Study Questions: Fitting a Nanobody to a Helical Target

The target is a small cytoplasmic protein from the Telluria group of bacteria, and the chain shown may be only one domain of it. The site is mostly helical. It mixes greasy side chains (Leu17, Met47, Val51, Leu52) with charged ones (Asp21, Arg25, Arg40, Lys45), and a loop from Lys66 to Ala71 lies at its edge.

Target sequence: MKTEVAQELSNQLSDILGQLDNSVRLVMENCKEEEFHSFREGIGKVMGALVLDVMEPLYATNPEVKPADYA

The binder is a nanobody, a single antibody domain that makes contact mainly through three loops, CDR1 to CDR3. Residues are numbered sequentially along each chain.

Starting binder sequence: QVQLQESGGGLVQAGGSLRLSCAASGQTENPDFMGWFRQAPGKEREFVALISWDSGITYYADSVQGRFTISRDNAETTVYLQMNSLKPEDTAVYYCAAFVREKGSGDKLRLYWGQGTQVTVSS

The predicted pose of the binder on its target:
Amino acid sequence: MKTEVAQELSNQLSDILGQLDNSVRLVMENCKEEEFHSFREGIGKVMGALVLDVMEPLYATNPEVKPADYA
Amino acid sequence: QVQLQESGGGLVQAGGSLRLSCAASGQTENPDFMGWFRQAPGKEREFVALISWDSGITYYADSVQGRFTISRDNAETTVYLQMNSLKPEDTAVYYCAAFVREKGSGDKLRLYWGQGTQVTVSS
């Protein structure tokens, strides 16, 4: 994988993880307690899989993927 | 560099309790997330629990829901896992994970792992 692509993926996956958390916060603030617990449970599974099956392998196979250098 | 130090593992009988701790050091800014993963012999690493630092929301795997509680100490960048009603199938090496934005790097999130702490639940 090209370094440029791996860096962009790292950015996108970081944003996705944050947006998953934001979606649960939205349900927490606007929905019934039971709806929140159900949604959070589903999103937790998604977050776990994102980390283990996507993010961790990306960093393991692209150890040179670092945060963007100073320009 | 972030360093994660786990503690609290050990041997316990089924139905018992343990509390794991993980402290982050190395001039860490607050993590976006911290959590726990585990790996039993001959199995792949699996998700256990995660806590968002910003929202405070906690997330759990189905297998530990209602038995384990993740919590944090805001002052020390430390996460805890309270494990109650332990079962033999909870036997694994437990790994702490931290998602930290690397300083000077355009806010890219980086994943750090601890060395792991062994939890053994006997029947």
């Amino acid at each position: 994988m090209k370094t440029e692509v791996a860096q962009e993926l790292s950015n996108q996956l970081s944003d996705i993880l944050g947006q998953l958390d934001n979606s649960v916060r939205l349900v927490m603030e606007n929905c019934k307690e039971e709806e929140f617990h159900s949604f959070r449970e589903g999103i937790g599974k998604v977050m776990g899989a994102l980390v283990l099956d996507v993010m961790e392998p990306l960093y393991a196979t692209n150890p040179e993927v670092k945060p963007a250098d100073y320009a | 560099q972030v360093q994660l130090q786990e503690s609290g593992g050990g041997l316990v009988q089924a139905g018992g309790s343990l509390r794991l701790s993980c402290a982050a050091s190395g001039q860490t800014e607050n993590p976006d997330f911290m959590g726990w993963f585990r790996q039993a012999p001959g199995k792949e690493r699996e998700f256990v629990a995660l806590i968002s630092w910003d929202s405070g929301i906690t997330y759990y795997a189905d297998s530990v829901q209602g038995r384990f509680t993740i919590s944090r100490d805001n002052a020390e960048t430390t996460v805890y896992l309270q494990m109650n009603s332990l079962k033999p199938e909870d036997t694994a090496v437990y790994y702490c994970a931290a998602f930290v934005r690397e300083k000077g790097s355009g806010d890219k999130l980086r994943l750090y792992w601890g060395q792991g702490t062994q939890v053994t639940v006997s029947s």

At the start, binder Phe33 (CDR1) lies against target Leu17, Asp21 and Met47. Binder Tyr59 (CDR2) hydrogen-bonds to Asp21 and covers Val24, Arg40, Gly44 and Met47. CDR3 reaches toward Ser14, Glu56, Tyr59 and Pro67. Every structure and binding effect described here is a computed estimate that only experiments could confirm. Each step changes the parent, meaning the best design so far.

1. What happens when a glycine in CDR3, close to the target's edge loop, becomes a long, positively charged side chain, G104R? The substitution is predicted to leave binding about unchanged, so the parent stays. Gly104 only grazes target Ala68, whereas Arg104 forms a salt bridge with Asp69. Elsewhere, binder Tyr59 loses its contact with Asp21. The gain and the loss may roughly cancel.

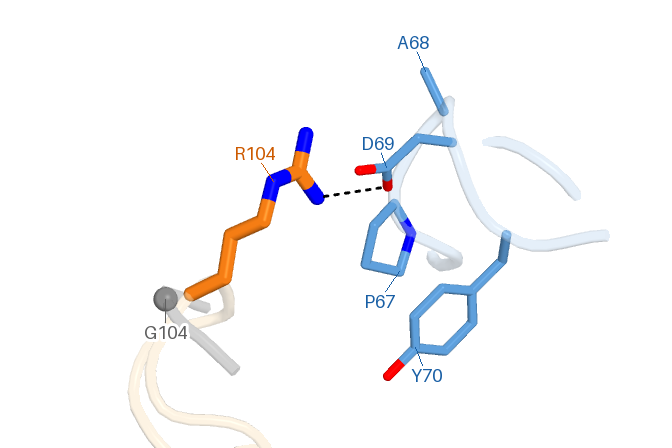
Close-up of G104R, with the old side chain in gray, the new one in orange and target residues Pro67, Ala68, Asp69 and Tyr70 in blue. Throughout, dashed lines are the polar contacts of just the one model drawn; some don't hold up in repeat predictions, and the text doesn't count them.

2. Does the same position respond to a greasy, uncharged side chain, G104M? In silico, this substitution performs on a par with the parent, which is kept. Met104 finds no lasting contact on the target, although the side chain of binder Arg110 gains a hydrogen bond to the backbone of Val65. A flexible side chain without a partner probably adds little.

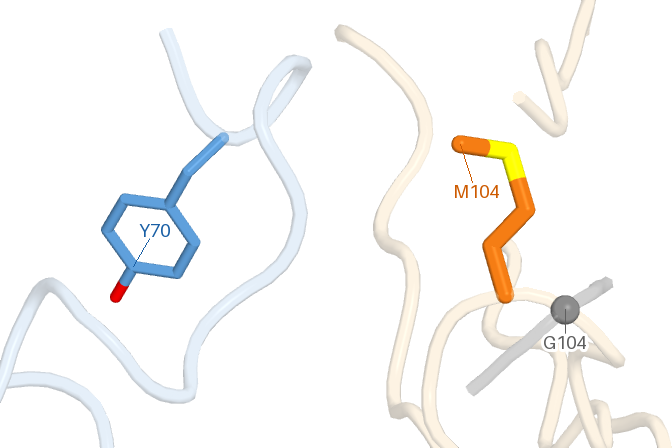
Close-up of G104M, with target residue Tyr70 drawn.

3. Can CDR2 and CDR3 be made greasier together, through D54W, Y59I, G104V and S105F? The set underperforms badly in silico and is dropped. The binder shifts on the target. Asp54 had a salt bridge with Arg25, which Trp54 now merely lies against. Ile59 touches Met47, Gly48, Val51 and Leu52 but has lost the hydrogen bond to Asp21, while Val104 and Phe105 hold no steady contact. Isoleucine's side chain cannot hydrogen-bond as tyrosine's can, which may contribute, but four changes at once hide which one matters most.

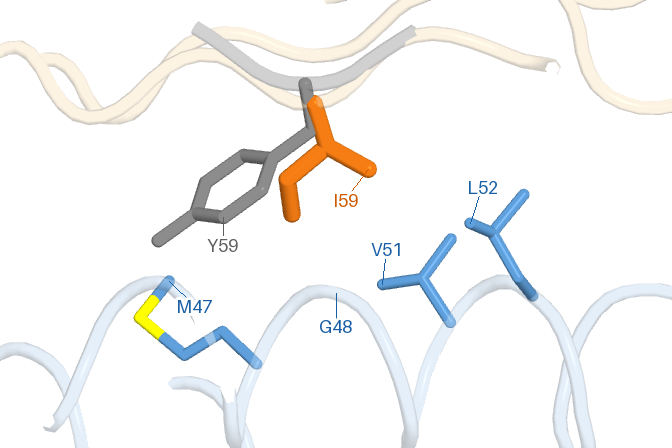
Close-up of Y59I, with the old binder laid onto the new pose and target residues Met47, Gly48, Val51 and Leu52 drawn.

4. What if four neighbors in CDR3 are swapped for mostly polar residues, G104Y, S105N, D107K and K108Q? Together they are predicted to boost binding, and this design becomes the parent. Asn105 gives up Ser105's contact with Pro67 for a hydrogen bond to Asn11, and Lys107 settles against Asn11, where Asp107 touched nothing steadily. Gln108 hydrogen-bonds to Gln7, Ser10 and the backbone of Val65, where Lys108 made only passing contact. Tyr104 has no steady partner. Polar side chains probably suit this polar patch, though the credit belongs to the group.

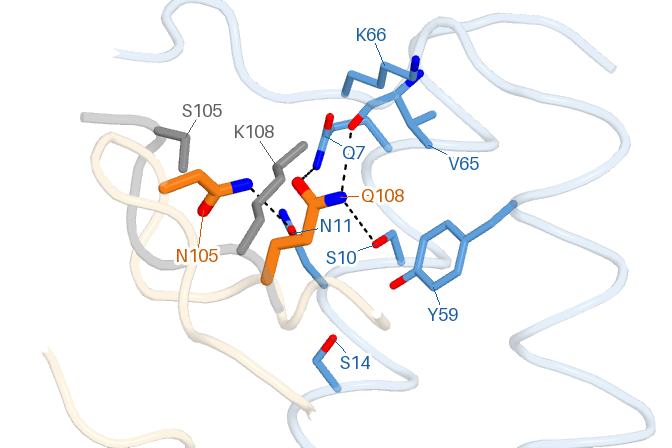
Close-up of K108Q and S105N, with target residues Gln7, Ser10, Asn11, Ser14, Tyr59, Val65 and Lys66 drawn.

5. How does the interface cope when two aromatic residues become charged, F33D and Y59R? This pair is predicted to diminish binding severely, and the parent is retained. The model no longer places the binder reliably, so the new contacts cannot be read. What is at stake is clear from the parent: Phe33 against Leu17, Asp21 and Met47, and Tyr59 across the center of the site. Asp33 would bring a negative charge to a greasy area that also holds Asp21, a likely handicap, but the two effects cannot be separated.

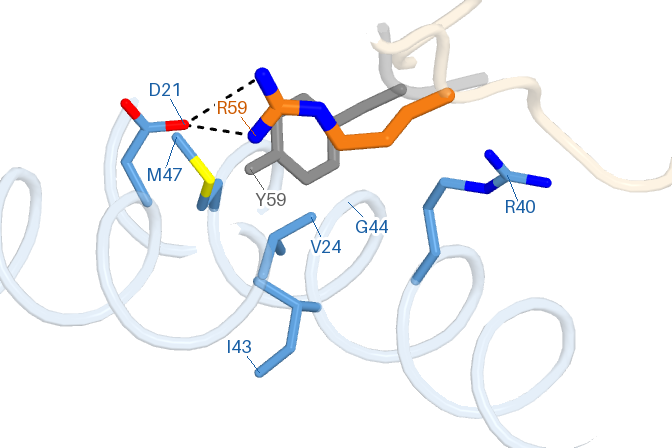
Close-up of Y59R, with target residues Asp21, Val24, Arg40, Ile43, Gly44 and Met47 drawn.

6. Are the details of CDR2's tip and of CDR3 essential, given D54T, S55T, F99L and K107G? Predicted binding hardly moves, and the parent is unchanged. Thr54 loses the salt bridge with Arg25, yet Thr55 keeps Ser55's hydrogen bond to Asp21 and adds contact with Asp21 and Arg25. Leu99 touches Leu17 and Val51 more lightly than Phe99 did, and Gly107 only brushes Asn11. Small gains may be offsetting small losses.

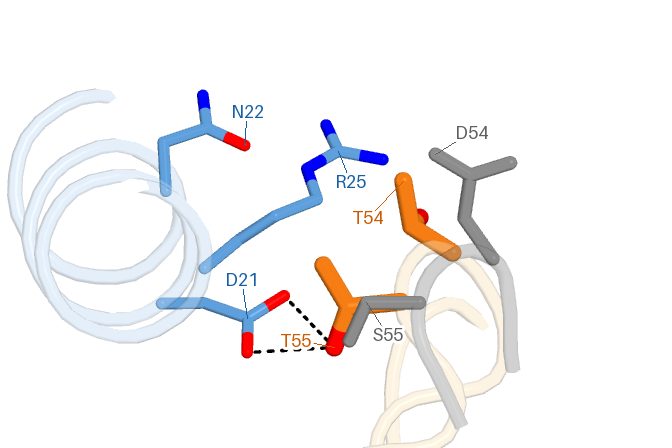
Close-up of S55T and D54T, with target residues Asp21, Asn22 and Arg25 drawn.

7. Could an arginine at position 59 work in other company, with F33L, S55D, Y59R and Q108D? This combination falls far behind the parent in silico and is rejected. Arg59 does form a salt bridge with Asp21 and still touches Arg40, Gly44 and Met47. However, Leu33 no longer reaches Leu17, Asp55 trades the hydrogen bond to Asp21 for contact with Met28, and Asp108 loses Gln108's hydrogen bonds. The pose shifts too. One new salt bridge apparently does not make up for the rest.

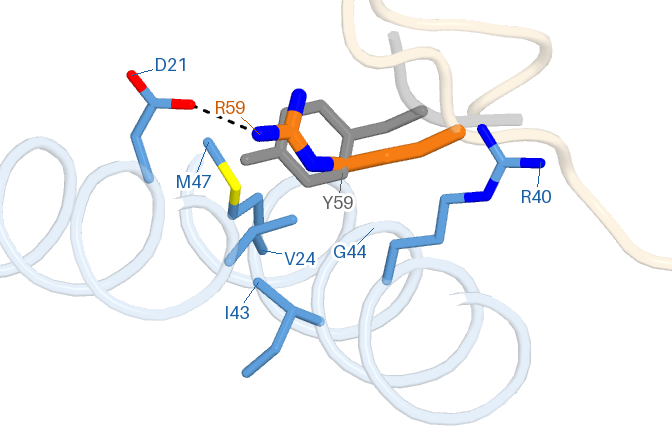
Close-up of Y59R, with target residues Asp21, Val24, Arg40, Ile43, Gly44 and Met47 drawn.

8. Do two conservative-looking changes between greasy residues, L50P and L109I, keep the fit? No: the prediction is a large loss of binding, and the parent stands. Ile109 leaves its neighbors for Leu17, Gly18 and Asp21, keeping a backbone hydrogen bond with Ser14 but losing the one to Tyr59. Pro50 touches nothing steadily. The pose moves, and Phe33 and Ser52 lose their contacts with Asp21. Proline's rigidity may disturb CDR2, but the pair cannot be untangled.

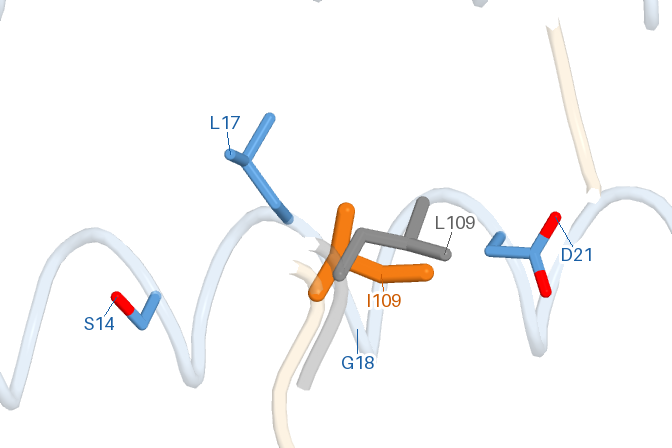
Close-up of L109I, with the old binder laid onto the new pose and target residues Ser14, Leu17, Gly18 and Asp21 drawn.

9. What follows from rebuilding CDR2 with S52Y, S55D and I57G, alongside K103R in CDR3? The four substitutions underperform by a wide margin in silico, so the parent remains. Ile57 covers Val24, Arg25, Met28 and Arg40, whereas Gly57 merely brushes Arg40. Tyr52 and Asp55 both turn to Arg40, the latter through a salt bridge, and both hydrogen bonds to Asp21 disappear. Arg103 finds no steady contact, and the pose shifts. Glycine has no side chain to replace isoleucine's greasy surface, a probable part of the loss.

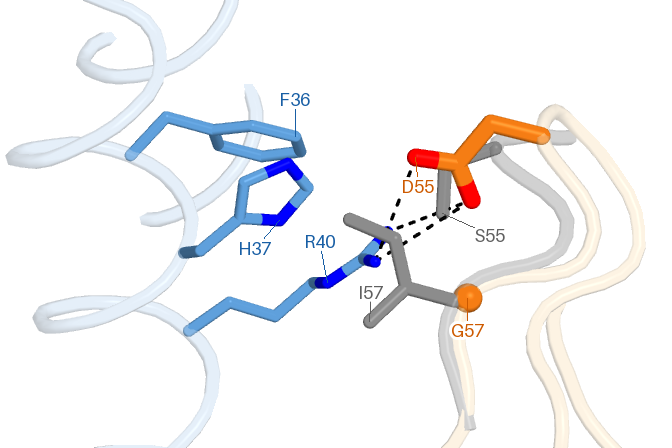
Close-up of I57G and S55D, with the old binder laid onto the new pose and target residues Phe36, His37 and Arg40 drawn.

10. Can a large aromatic and a positive charge grip the edge loop better, through E102W and Y104R? Predicted binding stays about level, and the parent is kept. Trp102 holds Glu102's contact with Pro67 and adds Tyr70, while Arg104 only skims Asp69. Meanwhile, Tyr59 loses contact with Asp21, and Asn105 loses its hydrogen bond to Asn11. The extra aromatic contact may be paid for elsewhere.

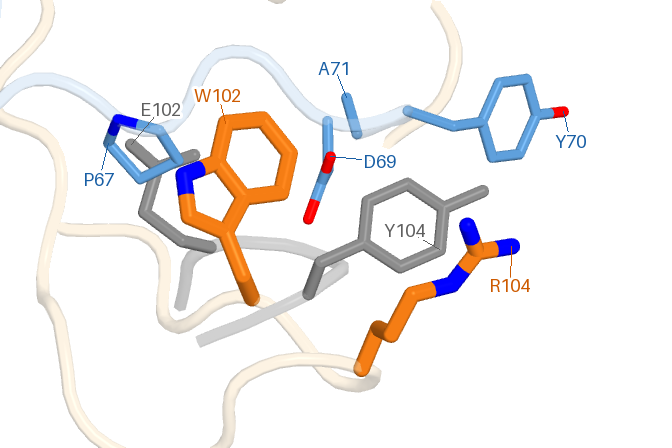
Close-up of E102W and Y104R, with target residues Pro67, Asp69, Tyr70 and Ala71 drawn.

11. How much does a smaller greasy residue at 59 preserve when paired with an acid in CDR3, Y59V and R110D? The pair is predicted to diminish binding plainly, and it is not adopted. Val59 still touches Arg40, Gly44 and Met47 but loses Asp21 and Val24. Asp110 barely meets Val65 and Pro67, where Arg110 rested against Lys66. Valine is smaller than tyrosine and its side chain cannot hydrogen-bond, which may explain part of the drop.

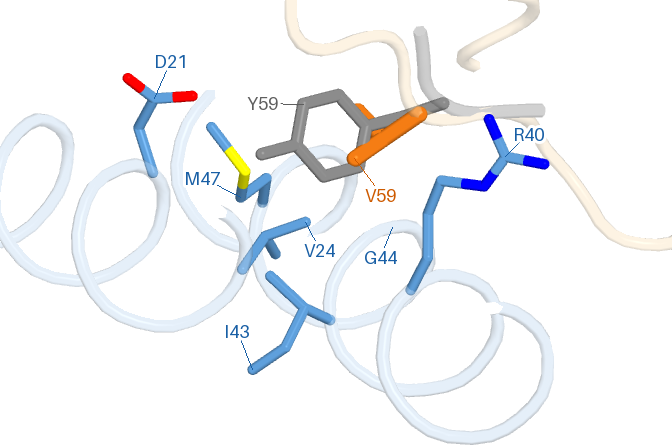
Close-up of Y59V, with target residues Asp21, Val24, Arg40, Ile43, Gly44 and Met47 drawn.

12. What does position 110 do with a greasy side chain instead, R110L on its own? This single substitution outperforms the parent in silico and replaces it. Arg110 touches only Lys66, while Leu110 spreads over Lys66, Pro67 and Tyr70. Nearby, the backbone of Leu111 gains a hydrogen bond to Tyr70, and Tyr112 rests against Tyr70. Gln108 loses its bond to Gln7. Removing a positive charge beside Lys66 and adding greasy contact is a reasonable explanation.

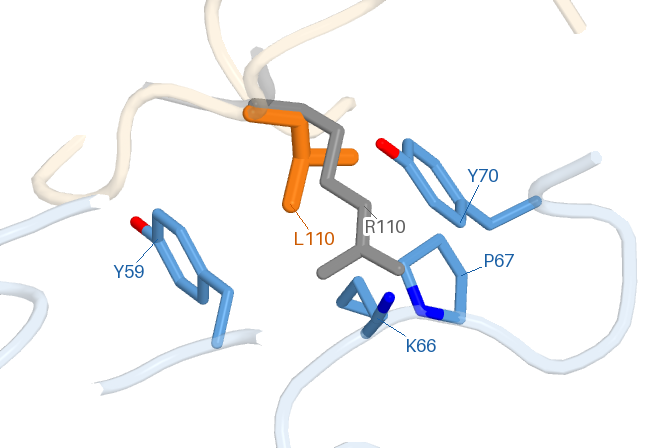
Close-up of R110L, with target residues Tyr59, Lys66, Pro67 and Tyr70 drawn.

13. Will the site accept F33L, L50R, S52L and Q108I together? In silico the result is far weaker than the parent, which stays in place. No reliable pose emerges, so the new contacts remain unknown. The parent's Ser52 and Gln108 both hydrogen-bond to the target, and leucine and isoleucine side chains cannot do so. That may matter, but the loss cannot be pinned on any one change.

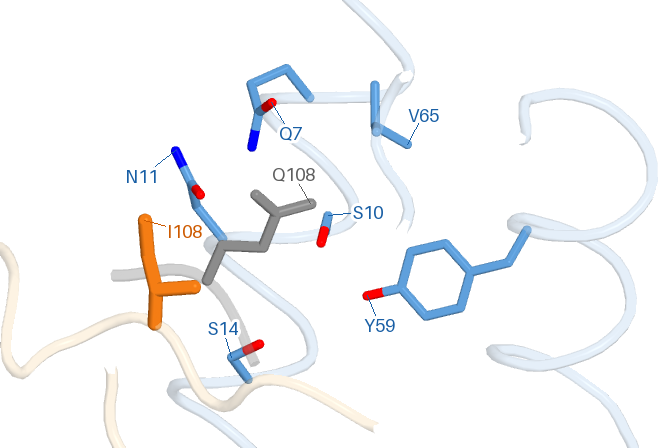
Close-up of Q108I, with target residues Gln7, Ser10, Asn11, Ser14, Tyr59 and Val65 drawn.

14. Are acids tolerated at two further positions, with T58E and L109E? They are predicted to diminish binding, and the parent is retained. Glu58 makes a backbone hydrogen bond to Arg40, which Thr58 only grazed. Glu109 keeps contact with Ser14 and has backbone hydrogen bonds to Ser10 and Tyr59. Other bonds vanish: Asn105 to Asn11 and Gln108 to Ser10. These contacts only partly account for the result, and the two acids are not tested apart.

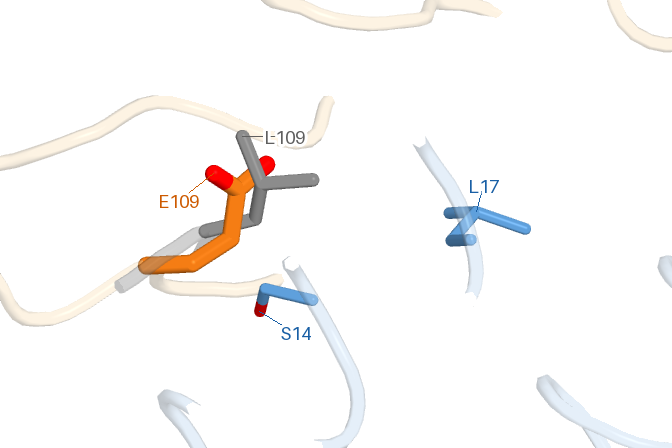
Close-up of L109E, with target residues Ser14 and Leu17 drawn.

15. What is the effect of removing two negative charges from the binder, D54K and E102N? The pair is predicted to boost binding and becomes the parent. Lys54 gives up the salt bridge with Arg25 and only grazes Asn22 and Arg25. Asn102 keeps Glu102's contact with Pro67. Close by, Lys103 gains a salt bridge with Asp69, and Tyr104 now touches Pro67 and hydrogen-bonds to Asp69. A less negative CDR3 may sit more easily near Asp69, though the two changes are not separated.

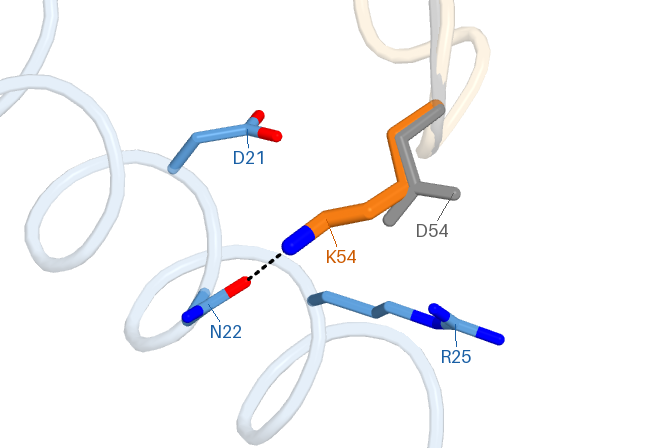
Close-up of D54K, with target residues Asp21, Asn22 and Arg25 drawn.

16. Does the new parent have room for D32K, S55T, F99L and Y104R? Predicted binding is about the same, so the parent is not replaced. Lys32 touches nothing steadily, like Asp32. Thr55 keeps the hydrogen bond to Asp21 and adds contact with it and Arg25, while Leu99 makes lighter contact than Phe99. Arg104 swaps Tyr104's contacts for a salt bridge with Asp69. Again, gains and losses may balance.

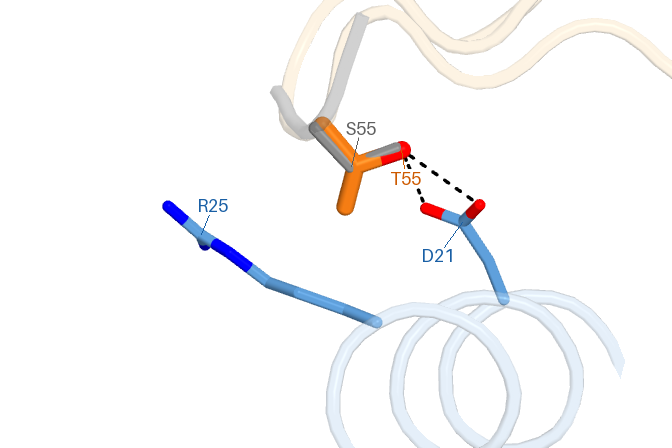
Close-up of S55T, with target residues Asp21 and Arg25 drawn.

The best design overall is therefore the parent from step 15. It carries D54K, E102N, G104Y, S105N, D107K, K108Q and R110L, and it is predicted to bind far better than the starting binder, with a confidently modeled interface.

Final binder sequence: QVQLQESGGGLVQAGGSLRLSCAASGQTENPDFMGWFRQAPGKEREFVALISWKSGITYYADSVQGRFTISRDNAETTVYLQMNSLKPEDTAVYYCAAFVRNKYNGKQLLLYWGQGTQVTVSS

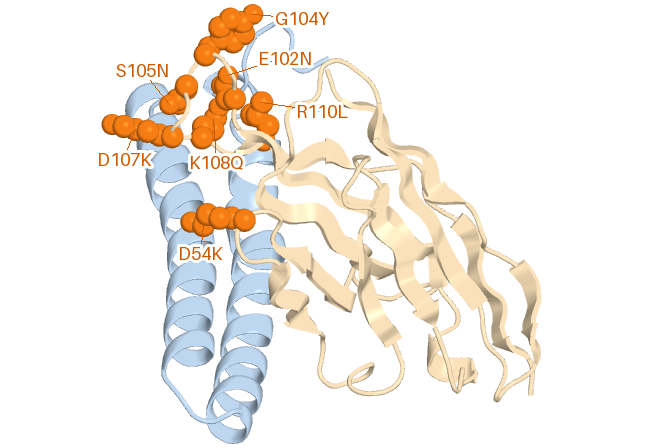
The whole final complex, with the target in pale blue, the binder in pale orange and the side chains that differ from the start shown as orange spheres.

What does this target want from a binder? The predictions favor an aromatic core: Phe33 over Leu17 and Met47, and Tyr59, which combines broad contact with a hydrogen bond to Asp21. Every set that replaces either one does worse, though always alongside other changes. Ile57 and Leu109 also seem best left greasy, and Ser52 small and polar, with the same caution. At 55, serine or threonine serves, while aspartate appears only in sets that fail badly.

In CDR3, the predictions favor polar side chains at 105 and 108, facing Asn11, Ser10 and the backbone of Val65. Leucine at 110 has the clearest support because it was tested alone, and it suits Lys66, Pro67 and Tyr70. Near Asp69, a lysine at 103 and a tyrosine or arginine at 104 look suitable. Some positions are forgiving: Phe99 can become leucine, and the salt bridge from Asp54 to Arg25 seems dispensable. The main things to avoid are charge in place of the aromatic core, proline at 50, and acids at 108, 109 or 110, although each of these was tested only in combination.